Editing a nanobody against an HMA domain-containing protein

The target is an HMA domain-containing protein from the Microgenomates group, with the sequence: MITKQIFKIEGMHCTSCSLLIEGDLEDLNGVLNAQANYVRSECLVEFDDEQLNTEVIIGTVAQIGYKLQPLT

The starting nanobody, numbered sequentially along its chain, is: QVQLQESGGGLVQAGGSLRLSCAASGTTDSKAIWGWYRQAPGKQREWVAGIFHRGFIDYADFVKGRFTISRDNAKNTVFLQMNSLKPEDTAVYYCNRIALYKEPGGNPWGKGTQVTVSS

Predicted complex (target, then binder):
């Protein structure tokens, strides 16, 4: 099933950070789209929940230094 | 296509140790995100540990300090060292491999290996 999940981003201090987050997430097999918003400190991820999960998404972004927390 | 094979499960006394292995075949790509999951009877599958392609490692709180994930990229294999085992760790353990490229067939799961911890 295709799921859209919004995450709060902790530690985002620059607009170029959103491109790195988006690129790393969109490389994952099962992620359809990732949009990181610097001003809102939020990331919207559209993914197939049969192929990966939020723990993988959170860890992918954590490895480059940003913490994601699911919003609702 | 890509297939995963877990091994190393078994019956062990509480306080004991087991080492799980999961090998990937059908791919030459060594870069992936690996995860260990477990499912006890009547419960949902839950994430246990992950090792990410840039080297980041994370654990679920309920295993932190007791389990260690590691990998051998040359063998396309991930390991889970399980120490200080408790009866509540009894479950079928699954590995999962997430590709960093879009691949037909999706991201594979292994068939699982049973871990049983007796008191």
């Amino acid at each position: 099933m295709i799921t859209k999940q919004i995450f709060k981003i902790e530690g985002m201090h620059c607009t170029s950070c959103s491109l790195l987050i988006e690129g790393d997430l969109e490389d994952l097999n099962g992620v359809l789209n990732a949009q990181a918003n610097y001003v809102r400190s939020e990331c919207l991820v559209e993914f197939d929940d049969e192929q990966l999960n939020t723990e993988v998404i959170i860890g992918t972004v954590a490895q480059i230094g940003y913490k994601l927390q699911p919003l609702t | 296509q890509v297939q995963l094979q877990e091994s190393g499960g078994g019956l062990v006394q509480a306080g004991g140790s087991l080492r799980l292995s999961c090998a990937a075949s059908g791919t030459t790509d060594s870069k992936a995100i690996w995860g260990w999951y477990r499912q006890a009877p009547g419960k949902q599958r839950e994430w246990v540990a992950g090792i990410f392609h840039r080297g980041f490692i994370d654990y679920a709180d309920f295993v932190k300090g007791r389990f260690t994930i590691s990998r051998d990229n040359a063998k396309n294999t991930v390991f889970l060292q399980m120490n200080s085992l408790k009866p509540e760790d009894t479950a079928v353990y699954y590995c999962n491999r997430i590709a960093l490229y879009k691949e037909p067939g999706g991201n594979p799961w292994g068939k699982g290996t049973q871990v049983t911890v007796s008191s």

All structures and binding effects described here are computed predictions, not measurements.

The first step combines p.Phe56Arg and p.Gly106Asn. The binder's Phe56, in CDR2, rests against target Gly59, Ala62 and Gln63, while Gly106, in CDR3, grazes target Asn29 and Gln51. After these edits, the binder is predicted to show a large loss in affinity relative to the parent sequence, the best design so far. No reliable bound structure emerges. A flexible, charged arginine may be a poor cover for a patch of small helical residues, although the two edits are not separated here.

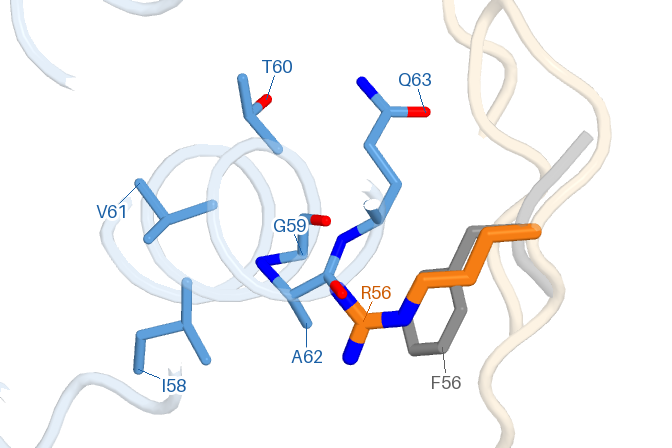
The p.Phe56Arg edit, overlaid on the parent pose near target Gly59, Ala62 and Gln63, with the old side chain gray, the new one orange and target residues blue. The close-ups each come from a single predicted structure, whose polar contacts are dashed; only those that persist from model to model count as bonds in the text.

The next step is p.Phe52Val. This CDR2 phenylalanine lies across target Val56, Gly59 and Thr60, on the same helix. The edit is likely a major setback for binding. The variant cannot be placed confidently on the target. Glycine leaves an opening on a helix surface that a broad ring can fill, and valine is probably too short to do so.

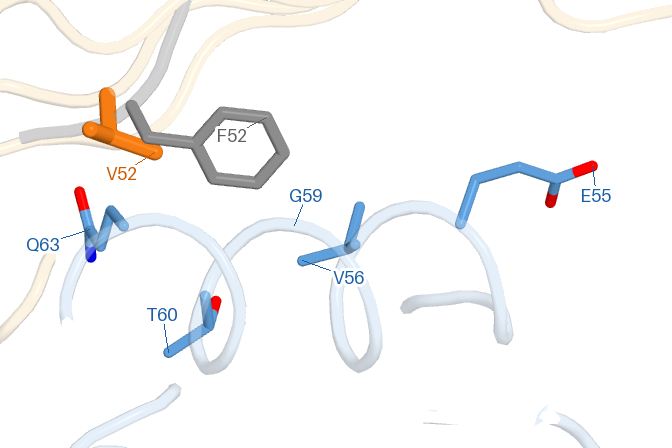
The p.Phe52Val edit, overlaid on the parent pose near target Val56, Gly59 and Thr60.

Another step changes the same ring with p.Phe52Tyr and adds p.Ile98Leu in CDR3, where isoleucine touches target Val56. The predicted verdict is that the pair strongly destabilizes binding. Tyr52 keeps the ring's contacts and adds a hydrogen bond to the backbone of target Glu55. Leu98, however, leaves target Val56 for Leu28 and Leu52, and the binder's Tyr101 loses its backbone bond to target Asp27. A displaced CDR3 may outweigh the new bond, but either edit could be responsible.

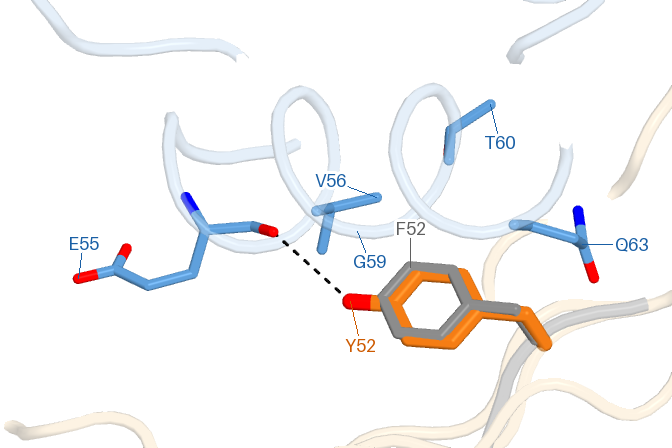
The p.Phe52Tyr edit with target Glu55, Val56, Gly59 and Thr60.

The following step applies p.Phe56Val to the ring that covers target Gly59, Ala62 and Gln63. The variant's engagement with the target likely fades. Of those partners the valine reaches only Gln63, and the binder's Phe52 trades its contact with target Thr60 for one with Gln63. Position 56 appears to need a broad side chain to span the helix surface.

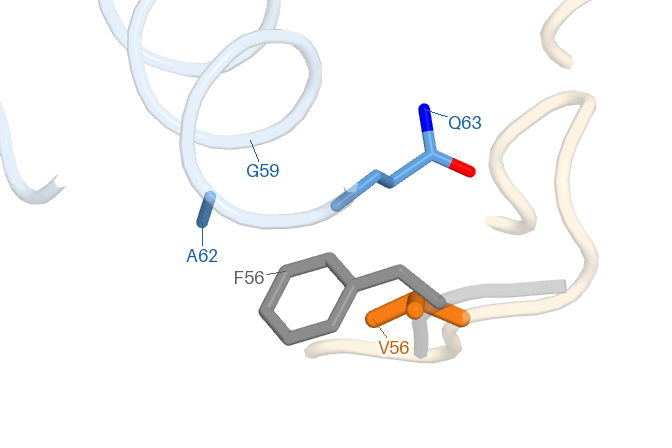
The p.Phe56Val edit with target Gly59, Ala62 and Gln63.

Next come p.His53Phe and p.Glu103Gln. The binder's His53, in CDR2, forms a hydrogen bond with target Gln63, and Glu103, in CDR3, bonds through its backbone to target Asn29. This variant is predicted to bind much less tightly than the parent sequence. It has no dependable pose. Phenylalanine cannot replace the histidine's hydrogen bond, whereas glutamine retains the backbone used at 103, so position 53 is the likelier, though unproven, cause.

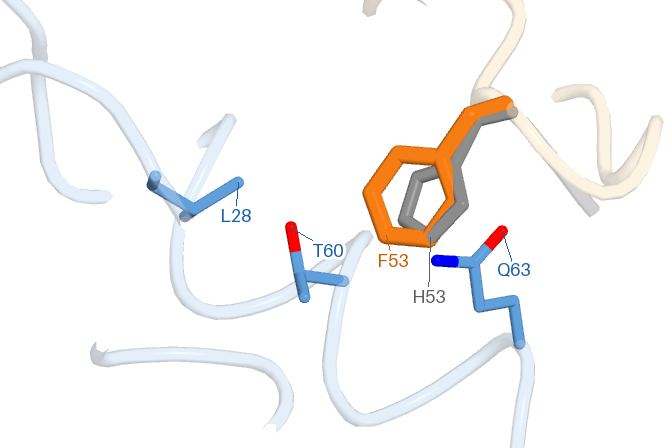
The p.His53Phe edit, overlaid on the parent pose near target Leu28, Thr60 and Gln63.

A further step pairs p.Arg54Tyr with p.Gly106Asn. Arg54, in CDR2, forms a salt bridge with target Asp24, bonds through its backbone to Gln63, and leans on Gln63 and Ile64. Gly106 skims target Asn29 and Gln51. Together the edits yield a binder predicted to be about equivalent to the parent sequence, which is retained. Tyr54 gives up the salt bridge but keeps the other contacts, Asn106 only brushes Asn29, and framework Tyr37 now packs against target Asn53. The salt bridge therefore seems dispensable in this setting. Tolerance of Asn106 here also points toward p.Phe56Arg as the trouble in the first step.

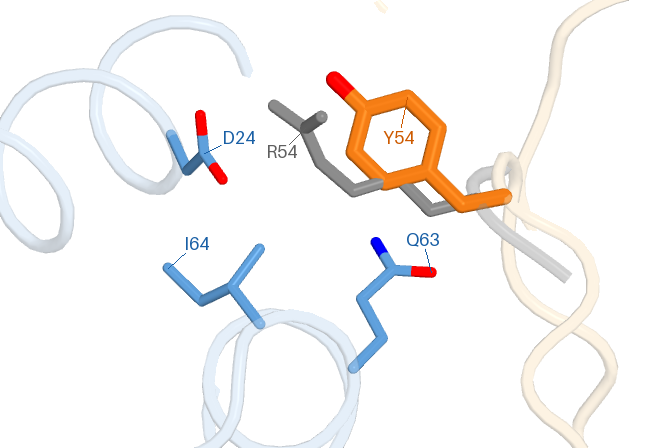
The p.Arg54Tyr edit with target Asp24, Gln63 and Ile64.

The next edit is p.Ala99Lys, at a CDR3 residue whose backbone bonds to the backbone of target Asn29. After it, the binder is expected to show parity in affinity with the parent sequence, and the edit is not kept. The bond persists, and the binder's Lys102 gains a contact with target Leu28. An interaction made by the main chain can plausibly accommodate quite different side chains.

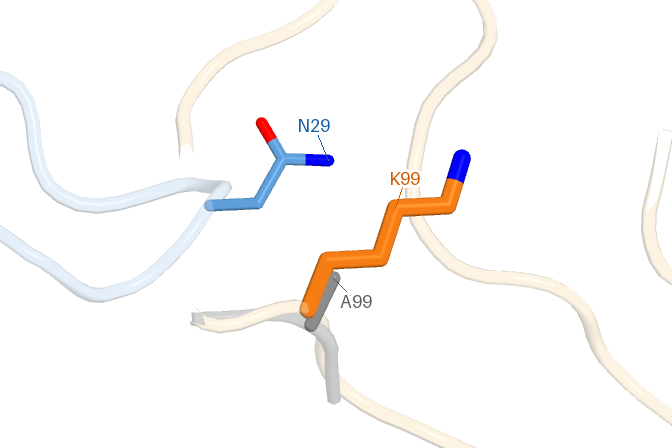
The p.Ala99Lys edit with target Asn29.

The following step combines p.Arg54Lys and p.Ala99Thr, changing the residue that meets target Asp24, Gln63 and Ile64 and the one that bonds to Asn29. The pair is likely an improvement in binding, and the variant becomes the parent sequence. Lys54 keeps the salt bridge and both interactions with Gln63 but loses Ile64, while Thr99 keeps the backbone bond. These contacts do not explain the gain. Threonine's branched side chain might favor an extended loop backbone, but neither edit can be credited alone.

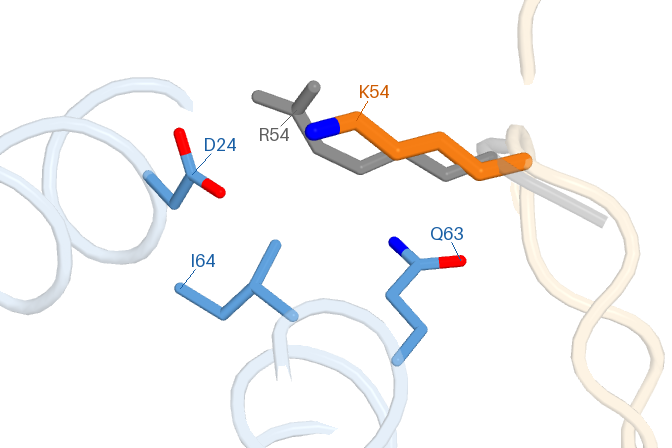
The p.Arg54Lys edit with target Asp24, Gln63 and Ile64.

Next is p.Leu100Gly, at a CDR3 leucine that makes only glancing contact with target Asp27 and Leu28. The edit is predicted to be strongly destabilizing for binding. Gly100 still brushes Asp27, while Lys102 gains contact with target Leu28 and Gly106 gains a backbone bond to Asn29, so the contacts offer little explanation. Position 100 lies between two residues that bond to the target's backbone, and the leucine may help hold this stretch in a shape that flexible glycine cannot maintain.

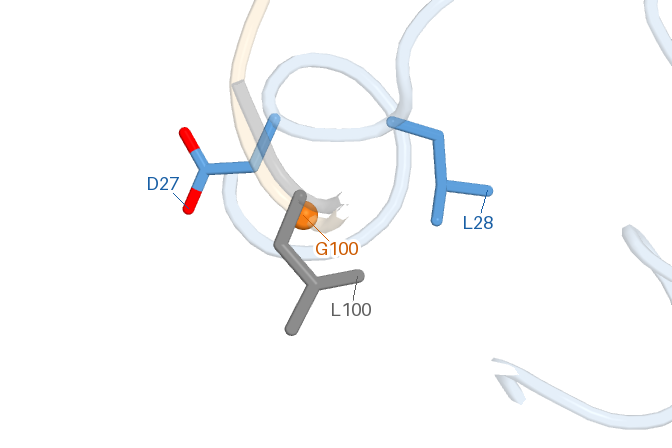
The p.Leu100Gly edit with target Asp27 and Leu28.

Another step, p.His53Asn, replaces the histidine that hydrogen-bonds to target Gln63. The variant's engagement with the target likely intensifies, and the edit is carried forward. The binder's new Asn53 keeps that bond, and neighboring Lys54 now rests on target Ile64. A compact amide may satisfy Gln63 while leaving the CDR2 loop more room to settle.

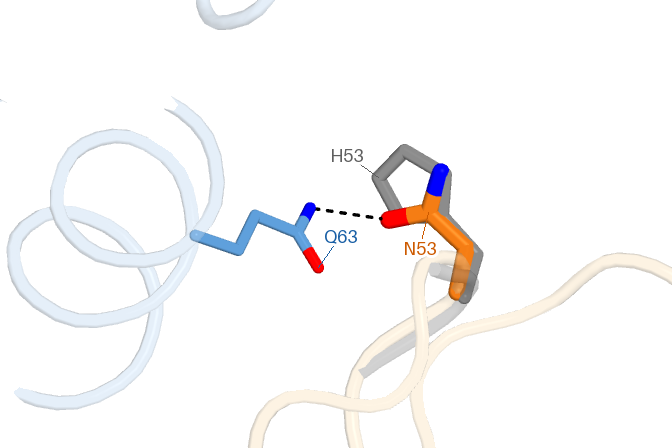
The p.His53Asn edit with target Gln63.

The next step joins p.Tyr101Phe and p.Lys102Arg in CDR3. Tyr101 pairs backbone to backbone with target Asp27, and Lys102 donates hydrogen bonds to the backbone of target Glu26, Leu28 and Val31. The variant is predicted to bind less tightly than the parent sequence. Phe101 preserves its bond, but Arg102 bonds to target Val31 and Leu32, abandoning Glu26 and Leu28. Lysine's small charged tip probably fits the cluster of carbonyl oxygens at this helix end better than arginine's flat group does. A cost from removing the tyrosine hydroxyl cannot be excluded.

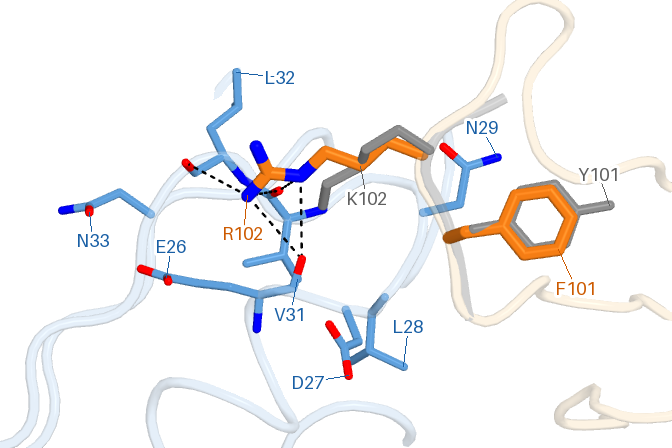
The p.Tyr101Phe and p.Lys102Arg edits with target Glu26, Asp27, Leu28, Val31 and Leu32.

Then p.Phe52Asn and p.Asn53Leu change the ring on target Val56, Gly59 and Thr60 and the amide bonded to Gln63. Applied together, they yield what is predicted to be a much looser binder. No convincing complex is obtained. The pair puts a polar group at a packing position and a nonpolar group at a hydrogen-bonding position, and either mismatch might be enough.

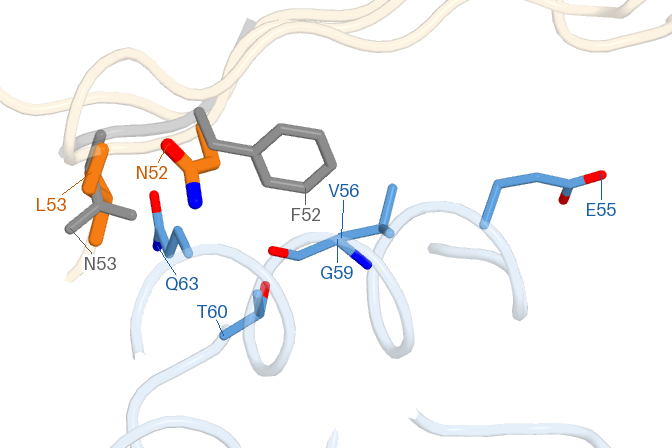
The p.Phe52Asn and p.Asn53Leu edits, overlaid on the parent pose near target Val56, Gly59, Thr60 and Gln63.

The following edit, p.Ile33Met, alters a CDR1 residue that touches target Val56. After it, the binder is expected to show a loss in affinity relative to the parent sequence. Methionine contacts target Leu28 instead. Although both residues are hydrophobic, the shorter, branched isoleucine seems to fit the space beside target Val56 better than a long, flexible chain.

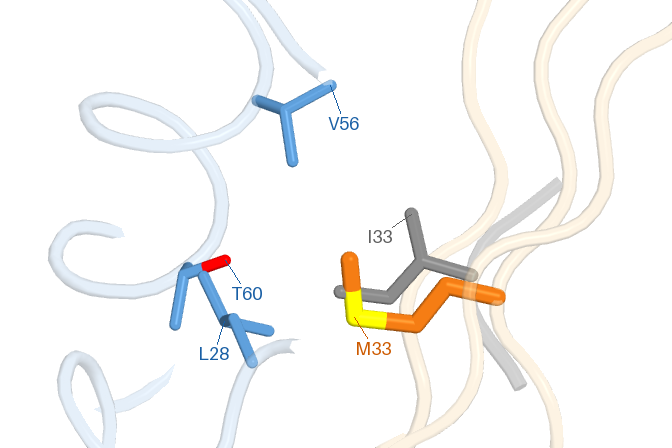
The p.Ile33Met edit with target Leu28, Val56 and Thr60.

Next, p.Asn53Arg replaces the binder's amide partner for target Gln63. This is likely a severe setback for binding. Arg53 forms a salt bridge with target Asp24 and bonds to Gln63 through the backbone, and Leu100 gains contact with target Leu28. Meanwhile Lys54 loses both Asp24 and Ile64, and Ile33 loses target Val56. The long arginine apparently takes over its neighbor's partner and disturbs the surrounding fit, so the new salt bridge brings no net benefit.

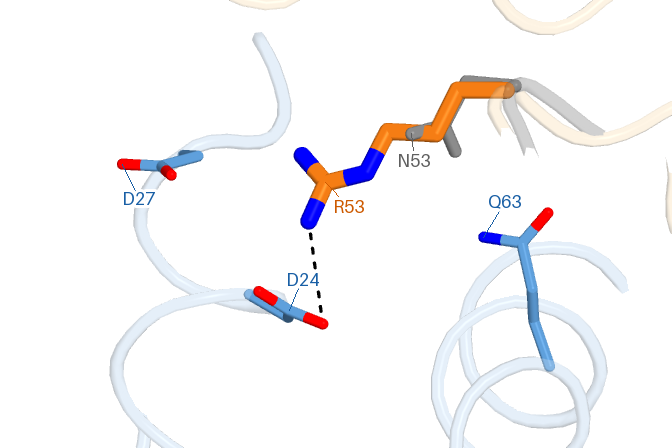
The p.Asn53Arg edit with target Asp24, Asp27 and Gln63.

A further step combines p.Asn53Gln and p.Leu100His, at the residue bonded to target Gln63 and the one grazing Asp27 and Leu28. The predicted effect on binding is strongly destabilizing. Gln53 bonds to Gln63 through both side chain and backbone, His100 lies against Asp27, and Ile33 gains target Leu28. Yet Lys54 again loses Asp24 and Ile64, and Glu103 loses its bond to Asn29. The resemblance to the arginine variant suggests that a long side chain at 53 crowds its neighbor, although His100 may also contribute.

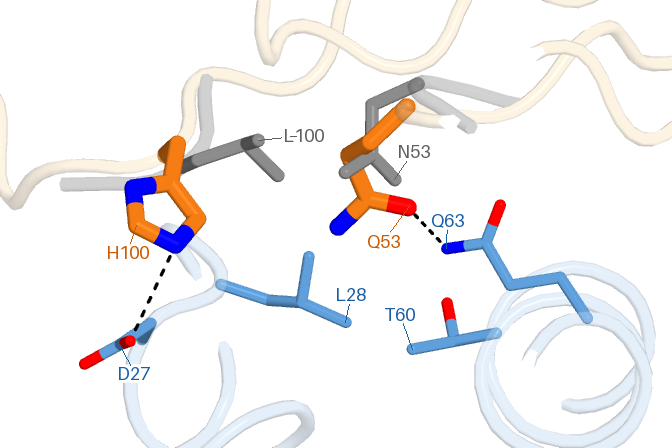
The p.Asn53Gln and p.Leu100His edits with target Asp27, Leu28, Thr60 and Gln63.

The next step brings together p.Phe56Leu and p.Asn107His. Phe56 covers target Gly59, Ala62 and Gln63, while Asn107, in CDR3, sits against target Asn29 and makes a network of hydrogen bonds with Asn29 and Gln51. The variant's engagement with the target likely fades sharply. Leu56 misses Ala62, and His107 touches both loop residues but retains only the bond from its own backbone to Gln51. Ile33 also loses target Val56, and Glu103 its bond to Asn29. Histidine seems unable to reproduce the amide's bonding geometry, but both sites lose contacts and may share the cost.

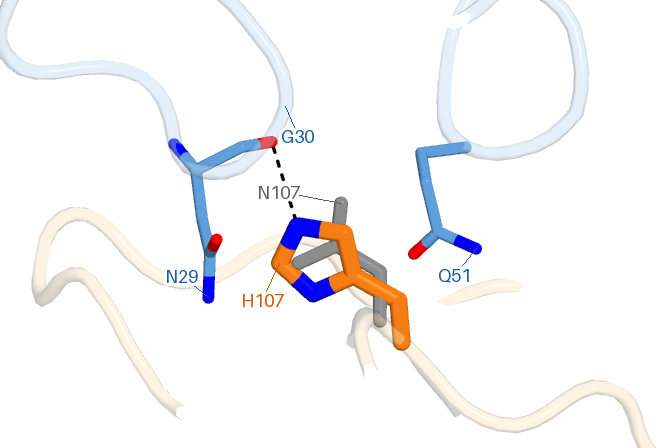
The p.Asn107His edit with target Asn29, Gly30 and Gln51.

Then come p.Asp58Leu and p.Ile98Val. Asp58, in CDR2, has no consistent contact with the target, and Ile98 touches target Leu52 and Val56 in the current parent sequence. The variant is predicted to bind more tightly, and both edits are carried forward. Leu58 packs against target Glu55, Val98 keeps Val56 while releasing Leu52, and framework Trp47 gains contact with Val56. Removing a negative charge near Glu55 may relieve repulsion, and a smaller branched residue at 98 may let the helix sit closer. Their separate contributions are unknown.

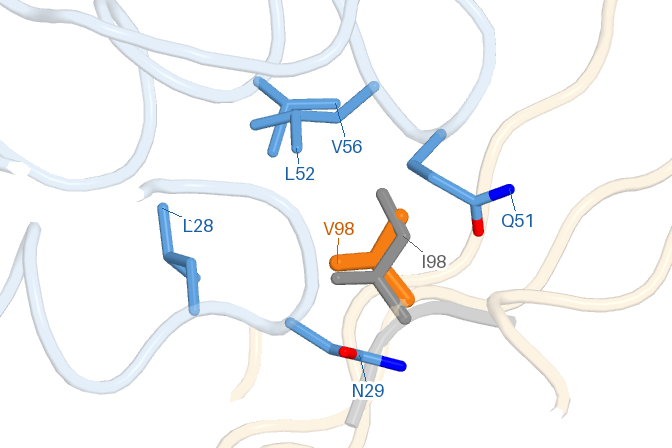
The p.Ile98Val edit with target Leu28, Leu52 and Val56.

The following edit is p.Glu103Ser, at the residue whose backbone bonds to target Asn29. It yields a binder expected to be about equivalent to the parent sequence and is not kept. Ser103 preserves the bond, and Gly106 adds a backbone bond to Asn29. As at position 99, the main chain appears to make the contact, leaving some freedom in the side chain.

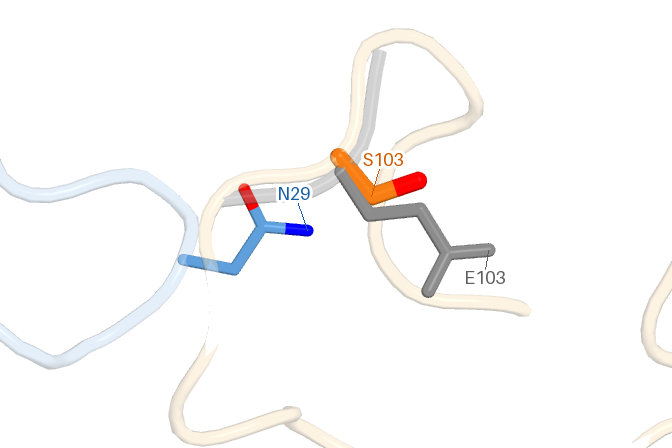
The p.Glu103Ser edit with target Asn29.

Another step pairs p.Phe52Thr with p.Leu100His, replacing the ring on target Val56, Gly59 and Thr60 and the leucine that skims Asp27 and Leu28. After these edits, the binder is predicted to show a large loss in affinity relative to the parent sequence. Its position on the target is unresolved. Threonine is about the size of the valine tried earlier and probably leaves the same gap, though the effect of His100 is again not isolated.

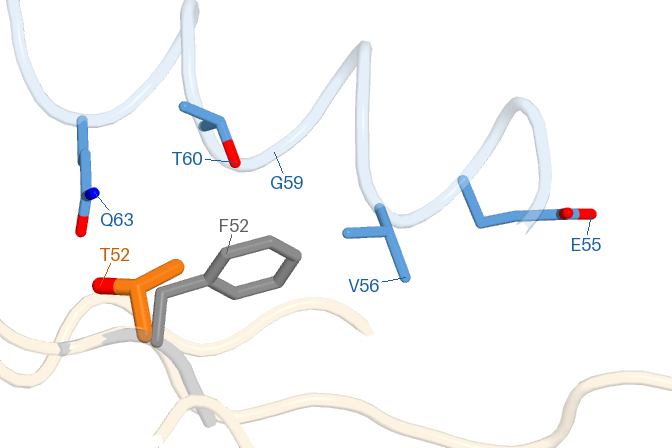
The p.Phe52Thr edit, overlaid on the parent pose near target Val56, Gly59 and Thr60.

The best design overall carries p.His53Asn, p.Arg54Lys, p.Asp58Leu, p.Ile98Val and p.Ala99Thr. It is predicted to bind far better than the starting nanobody, and its interface is modelled with confidence. Its sequence is: QVQLQESGGGLVQAGGSLRLSCAASGTTDSKAIWGWYRQAPGKQREWVAGIFNKGFILYADFVKGRFTISRDNAKNTVFLQMNSLKPEDTAVYYCNRVTLYKEPGGNPWGKGTQVTVSS

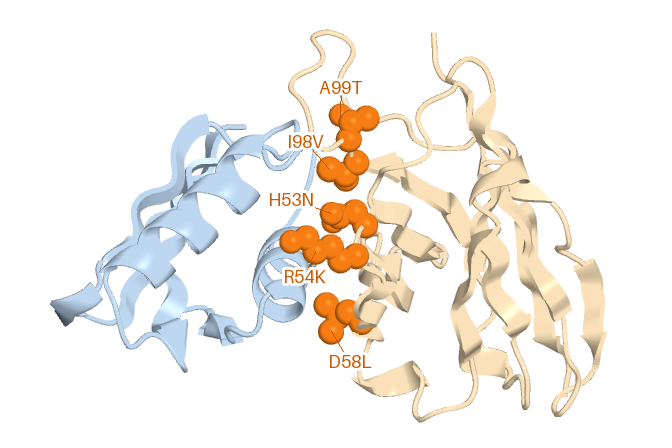
The whole final complex, with the target pale blue, the binder pale orange and the side chains that differ from the start shown as orange spheres.

The predictions favor a binder that holds two regions of this target. The first is the helix from Glu55 to Ile64, which calls for broad, nonpolar cover. Phenylalanines at binder positions 52 and 56 flank target Gly59, while Trp47, Leu58 and Val98 pack around target Glu55 and Val56. A compact hydrogen-bonding residue at binder position 53, preferably asparagine, meets Gln63 and leaves Lys54 room to reach Asp24 and Ile64. Isoleucine is preferred to methionine at 33, although it is not among the final design's steady contacts.

The second region runs from target Glu26 to Val31, together with Gln51, and calls mainly for well-placed hydrogen bonds. Binder positions 99, 101 and 103 supply these through the backbone, and 99 and 103 tolerate different side chains. The favored choices nearby are lysine at 102 for the carbonyl cluster, asparagine at 107 for Asn29 and Gln51, and leucine at 100 despite its light contact. Framework Tyr37 adds a bond to target Asn53.

The predictions argue against smaller side chains at binder positions 52 and 56, long or nonpolar ones at 53, glycine at 100 and, more tentatively, an acidic residue at 58. They also argue against any new hydrogen bond or salt bridge that comes at the expense of the neighboring fit.